Designing a minibinder against a bacterial pyridoxamine 5'-phosphate oxidase domain protein

The chemical problem at this site is that oily and charged side chains lie close together. Isoleucines, a valine, a methionine and a phenylalanine offer surface to bury, but glutamates and an aspartate sit among them, and a carboxylate is costly to take out of water. Our target is a bacterial protein containing a pyridoxamine 5'-phosphate oxidase N-terminal domain. Every structure and binding effect here is a computational prediction, not a measurement.

Target sequence: MQLHDEINQFIQKCESIIISSLNLNNQAICSYTPIIKIKNNFYIYISEIAEHFEGVKYNNKNIEIMFIEDEKDCMSIFARKRLKFRVESIEITRDSQLFEQVLNTYENENNKEVIQIIKNMKDFHLFQLILKNGRYVKGFGKAYEINEGVINLVNSKGHK

Starting binder: MSRRKRRILRRRARLLRELARAYRRRSRGRGGAAARAFLQQVASALNLDATDEEIDEALRELER

The binder has 64 residues and three helices. Its first helix runs past the target's Ile49, Met121 and Ile117, while its second faces Val114, Ile118 and Phe124. Each variant is compared with the baseline, meaning the best design so far. All mutations are in the binder.

1. We begin with R14Q and A22D, which together seem to hurt predicted binding badly. Both are in the first helix, where Arg14 only grazes the target's Asp123 and Ala22 rests against its Ile117. The variant has no reliable pose, so we cannot read its new contacts. A carboxylate facing an isoleucine is a plausible liability, though the two mutations are not separated.

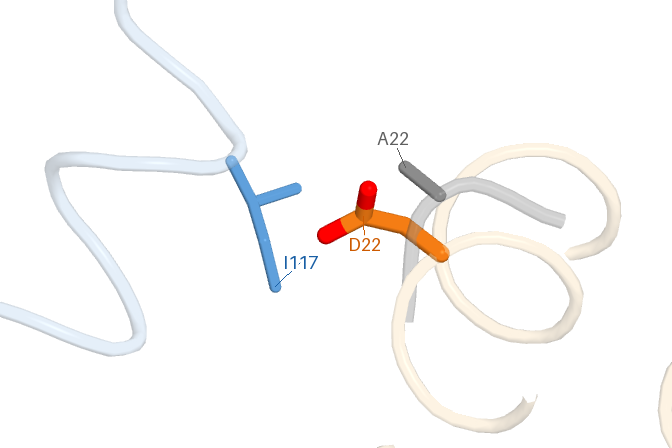
A22D beside the target's Ile117, with the old side chain in gray, the new one in orange and the target in blue. Each close-up shows one of several predicted models, with close polar atoms joined by dashes; the text counts only contacts that most of the models share.

2. L62V is worth a look, because it leaves predicted binding about where it was. This position is in the third helix, and neither leucine nor valine makes lasting contact with the target, which probably explains the indifference. We keep the starting design.

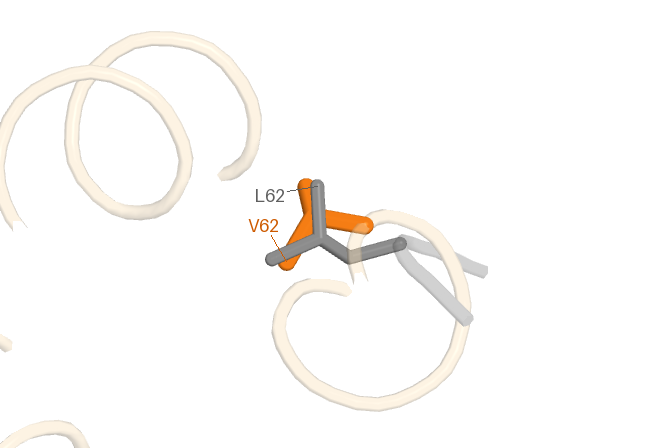
L62V, with no target residue near enough to be drawn.

3. With R26L and F38Y, the modelled complex seems more loosely bound. In the baseline, Arg26 of the first helix lies against the target's Gln116 and Ile117, and Phe38 of the second covers its Glu113, Val114 and Ile117. The variant cannot be placed with confidence. Leucine gives up reach and a polar tip, while tyrosine adds a hydroxyl that needs a partner, and either could matter.

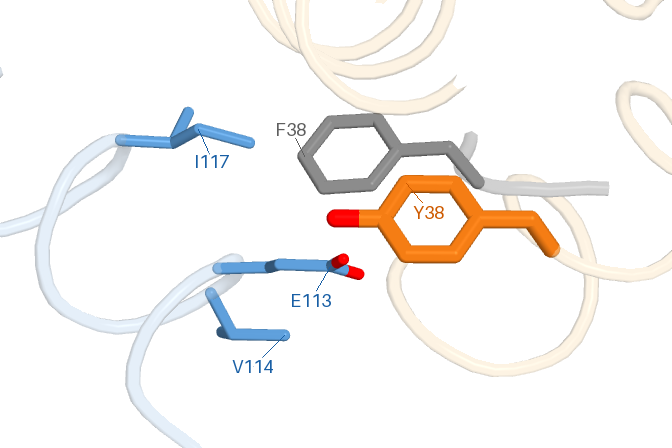
F38Y with the target's Glu113, Val114 and Ile117.

4. L15M, Y23V and Q41F come next, and they seem to damage predicted binding severely. Leu15 normally nestles among the target's Ile49, Met121, Asp123 and Phe124. Tyr23 leans on the target's Glu113 and Ile117, and Gln41, in the second helix, brushes its Val114. No dependable pose emerges. Reshaping the leucine and removing the tyrosine ring may both spoil the fit, but we cannot divide the blame.

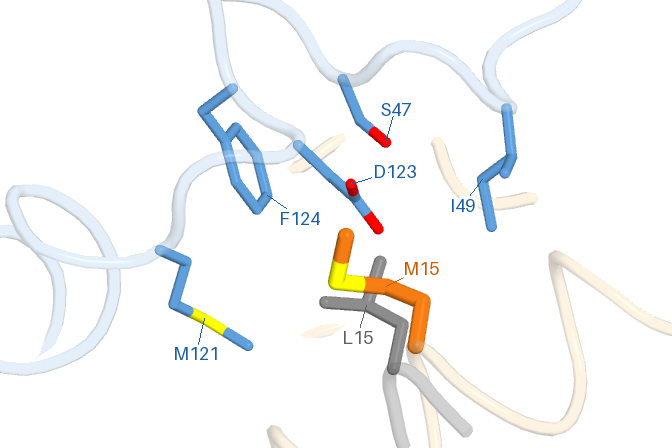
L15M amid the target's Ser47, Ile49, Met121, Asp123 and Phe124.

5. The combination of R4T, L19Y and N47H deserves a look, because it greatly impairs predicted binding. In the first helix, Arg4 forms a salt bridge with the target's Glu54, and Leu19 sits against its Met121. Asn47, in the loop after the second helix, skims the target around Tyr32 and His52. The new pose is uncertain. Threonine cannot keep that salt bridge, and the two added rings may be hard to accommodate.

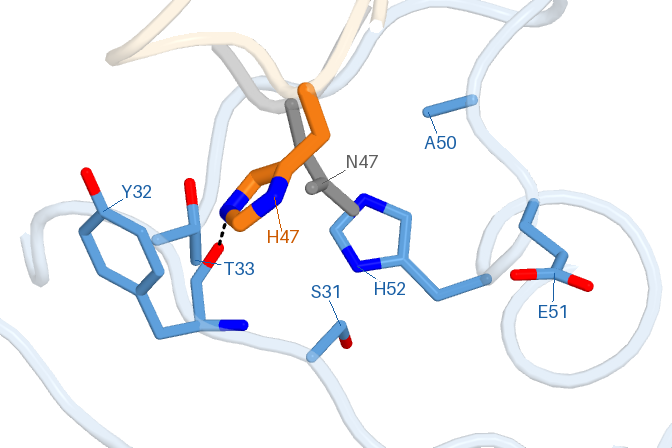
N47H near the target's Ser31, Tyr32, Thr33, Ala50, Glu51 and His52.

6. With R12V and F38R, the complex is predicted to be far more loosely bound, and its arrangement is unresolved. Arg12 had lain against the target's Ile49, a reminder that arginine has a greasy stem. Valine may fall short there. At position 38, arginine might pair with the target's Glu113, but it is probably a poor substitute for a ring over Val114 and Ile117.

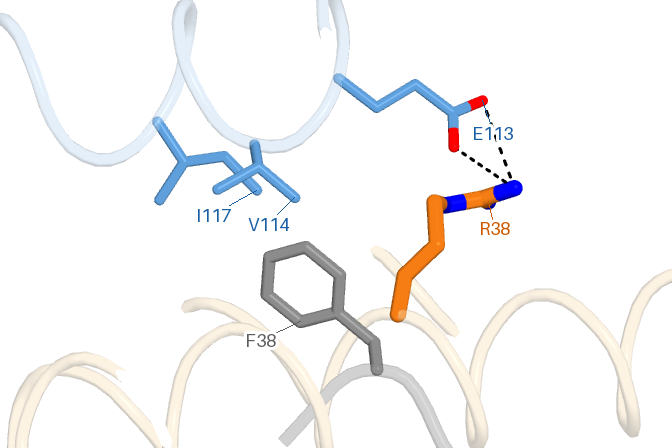
F38R facing the target's Glu113, Val114 and Ile117.

7. Now take R12I, Q41I and L46E, which seem to cost a great deal of predicted binding. The first two alter the contact with the target's Ile49 and the light touch on its Val114. The third replaces Leu46, at the end of the second helix, which meets the target's Ile118 and Phe124. Burying a charge there is the obvious suspect, although with no trustworthy pose that remains an inference.

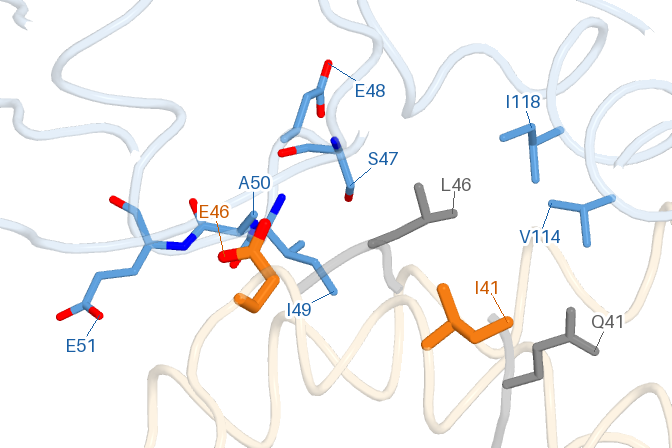
L46E and Q41I laid onto the earlier design's pose, with the target's Ser47 through Glu51, Val114 and Ile118.

8. V42N with L48M is worth examining, because it sharply weakens predicted binding. Val42, in the second helix, contacts the target's Val114, and Leu48, in the following loop, contacts its Ile49. The variant finds no convincing pose. Asparagine puts an amide where hydrocarbon met hydrocarbon, which looks more disruptive than the methionine, but neither mutation is isolated.

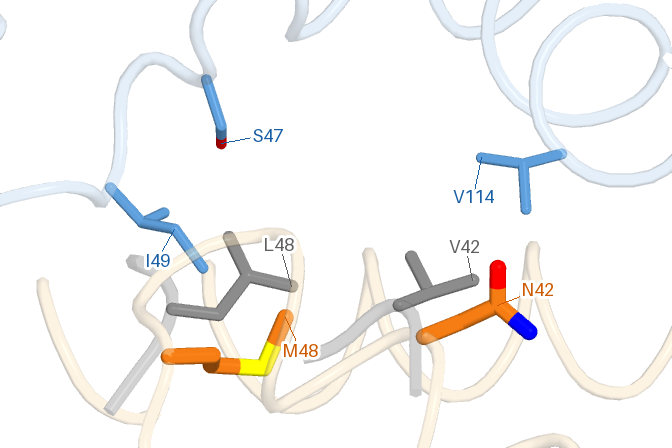
L48M and V42N with the target's Ser47, Ile49 and Val114.

9. With S44R, A45V and N47L, the predicted complex seems less tightly held. These positions cluster around the end of the second helix. Ser44 has no regular partner on the target, Ala45 grazes its Tyr32 and Pro34, and Asn47 makes only glancing contacts. We get no reliable pose. All three replacements are larger, so crowding is one possible reading.

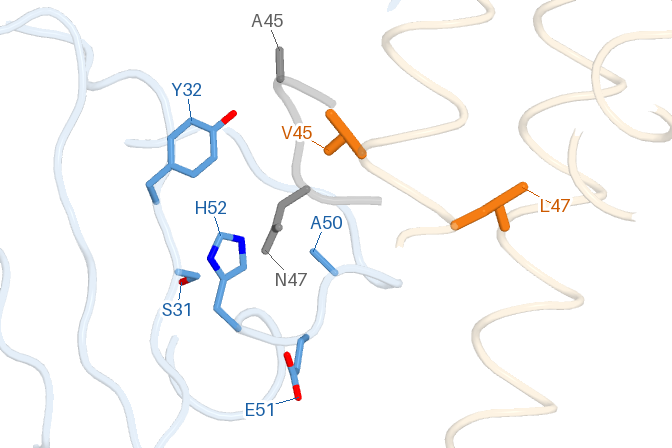
A45V and N47L laid onto the earlier design's pose, near the target's Ser31, Tyr32, Ala50, Glu51 and His52.

10. R28G and A45G seem to help predicted binding greatly. Position 28, in the loop after the first helix, stays clear of the target, and Gly45 grazes the target's Tyr32 and Pro34 much as alanine did. Elsewhere, Leu46 gains the target's Pro34 while Leu15 loses its Met121. Removing a methyl group may let the second helix settle differently, but the contacts do not explain so large a gain. Both glycines enter the baseline.

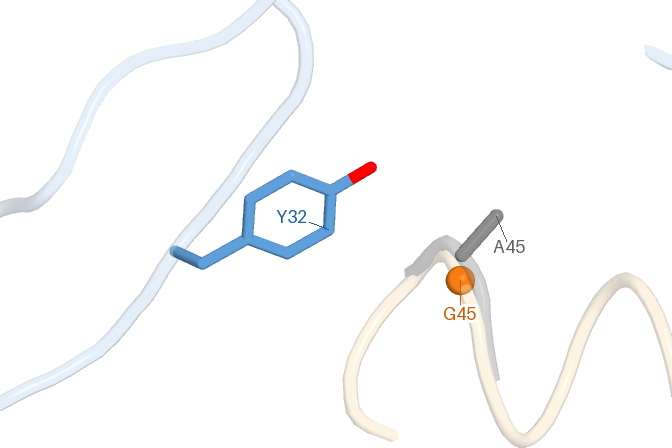
A45G beside the target's Tyr32.

11. L46F merits a look, because it improves predicted binding. The ring keeps leucine's contacts with the target's Ile118 and Phe124, and trades Pro34 for Val114. Nearby, Gln41 now meets the target's Val114 and Val42 reaches its Ile118. Arg4 regains its salt bridge, while Ala22 loses the target's Ile117. As a lone mutation, this one earns the credit, probably by filling the hydrophobic patch more fully. Phe46 is carried forward.

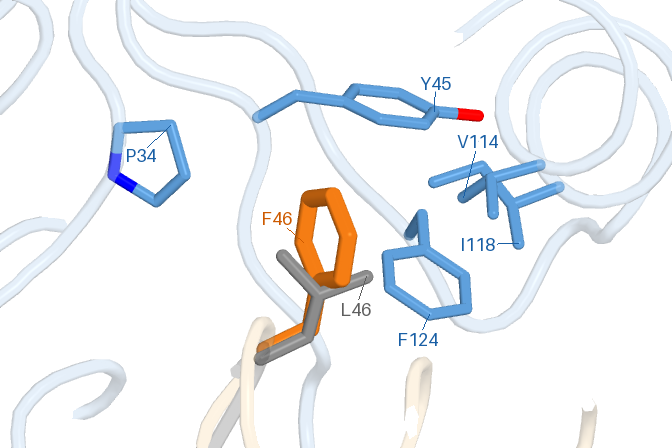
L46F among the target's Pro34, Tyr45, Val114, Ile118 and Phe124.

12. With E18D, R26E and F46L, the modelled complex seems more weakly bound. Position 18 only brushes the target's Met121 either way. Arg26 donates a hydrogen bond to the target's Gln116 in this baseline, whereas glutamate retains only the contact with Ile117. Returning to Leu46 exchanges the target's Val114 and Ile118 for Pro34, and Val42 loses Ile118 too. That agrees with the previous variant, though position 26 may share the cost.

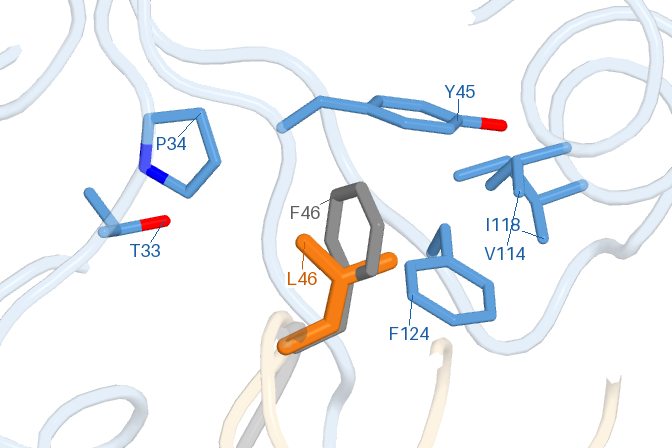
F46L with the target's Thr33, Pro34, Tyr45, Val114, Ile118 and Phe124.

13. L15V, R26P and F46M seem to hurt predicted binding heavily. Val15 keeps the target's Ile49 and Asp123 but no longer reaches Phe124. Pro26 drops the contacts with the target's Gln116 and Ile117, and proline also tends to break a helix. Met46 holds the target's Ile118 and Phe124 but misses Val114, and Val42 again loses Ile118. The damage may well be shared.

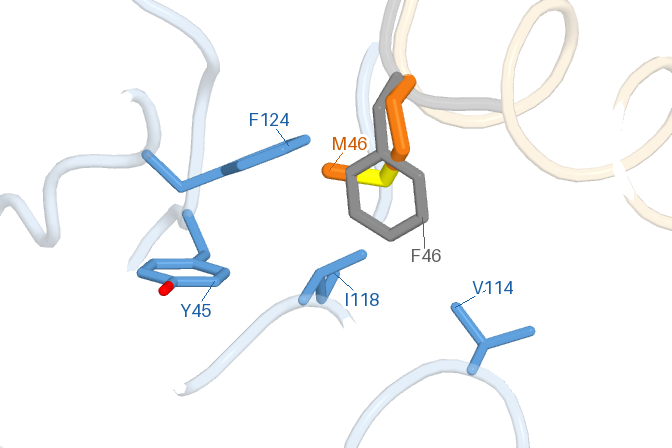
F46M against the target's Tyr45, Val114, Ile118 and Phe124.

14. L15A with L48M is worth our attention, because it greatly reduces predicted binding. Met48 still contacts the target's Ile49, as leucine did. Ala15, however, merely brushes the target's Ile49, Met121 and Asp123, and leaves Phe124 altogether. Gln41 and Val42 also lose contacts along the second helix. A gap at position 15 is the likelier cause, although methionine is not cleared.

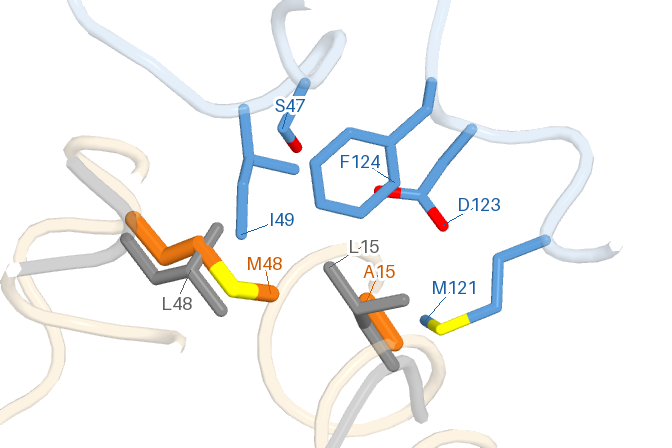
L15A and L48M with the target's Ser47, Ile49, Met121, Asp123 and Phe124.

15. With L19Q, the complex is predicted to be much more loosely bound. Leu19 lies against the target's Met121, and with glutamine there we no longer have a dependable pose. Nothing else changes, so this position is responsible. I infer that the methionine needs a nonpolar neighbor, which would also fit the earlier loss in the variant carrying Tyr19 and its hydroxyl.

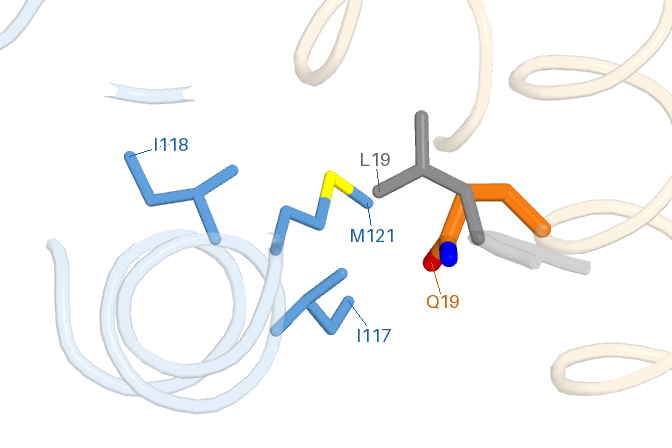
L19Q near the target's Ile117, Ile118 and Met121.

16. E18F, in the first helix, seems to hurt predicted binding. The ring rests on the target's Met121, which glutamate only grazed. Leu15 also gains the target's Met121, Phe46 gains its Pro34, and Arg11 forms a salt bridge with its Asp123. Against that, Arg4 loses its salt bridge and Val42 loses the target's Ile118. These contacts do not clearly explain the decline, but added hydrophobic contact evidently guarantees nothing.

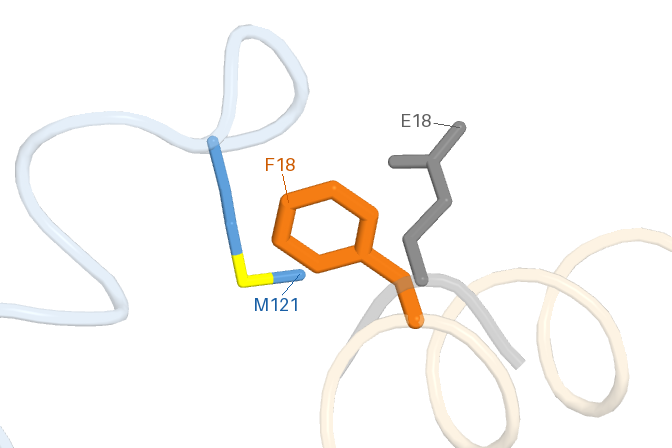
E18F beside the target's Met121.

17. The set I8L, R25E and N47D is worth a look, because it strengthens predicted binding. In the first helix, Leu8 reaches the target's Ile49 where isoleucine had no lasting contact, and position 25 stays off the interface. Asp47 only skims the target's Ser31, Tyr32, Ala50 and His52, giving up asparagine's hydrogen bond to the Tyr32 backbone. Phe46 adds the target's Pro34. The extra packing may outweigh the lost bond, but no single mutation can claim the gain. All three are kept.

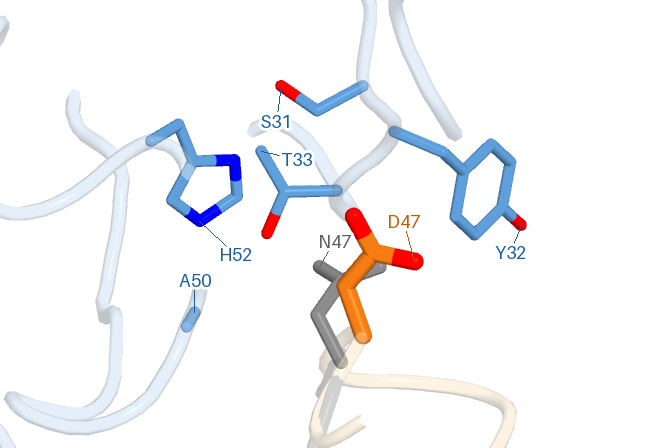
N47D near the target's Ser31, Tyr32, Thr33, Ala50 and His52.

That last variant is the best design overall, carrying I8L, R25E, R28G, A45G, L46F and N47D. It is predicted to bind far better than the starting design, and its interface is modelled with confidence.

Final binder: MSRRKRRLLRRRARLLRELARAYRERSGGRGGAAARAFLQQVASGFDLDATDEEIDEALRELER

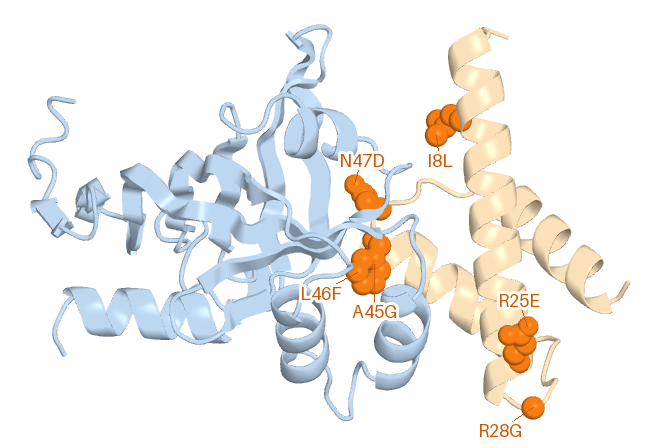
The final complex, with the target in pale blue, the binder in pale orange and the side chains that differ from the start as orange spheres.

So what does this target want? The predictions favor well-fitted nonpolar side chains, with the clearest evidence at two binder positions. Phenylalanine at 46 spans the target's Pro34, Val114, Ile118 and Phe124, and leucine at 19 covers its Met121.

The remaining support comes from contacts and combined mutations, so it is less certain. The target's Ile49 is surrounded by the binder's Leu8, Leu15 and Leu48 and by Arg11 and Arg12, with Arg11 also pairing with the target's Glu48. The target helix bearing Glu113, Val114 and Ile117 is met by the rings of Tyr23 and Phe38, along with Gln41 and Val42. Arg26 supplies a long hydrogen-bond donor for the target's Gln116. Small residues appear to suit binder position 45, where glycine arrives with Gly28 in the largest gain.

The predictions argue against polar or charged replacements at binder positions 19, 22, 38, 42 and 46, against shortening Leu15 or replacing Arg26, and against adding a ring at 18 simply because hydrophobic surface lies within reach.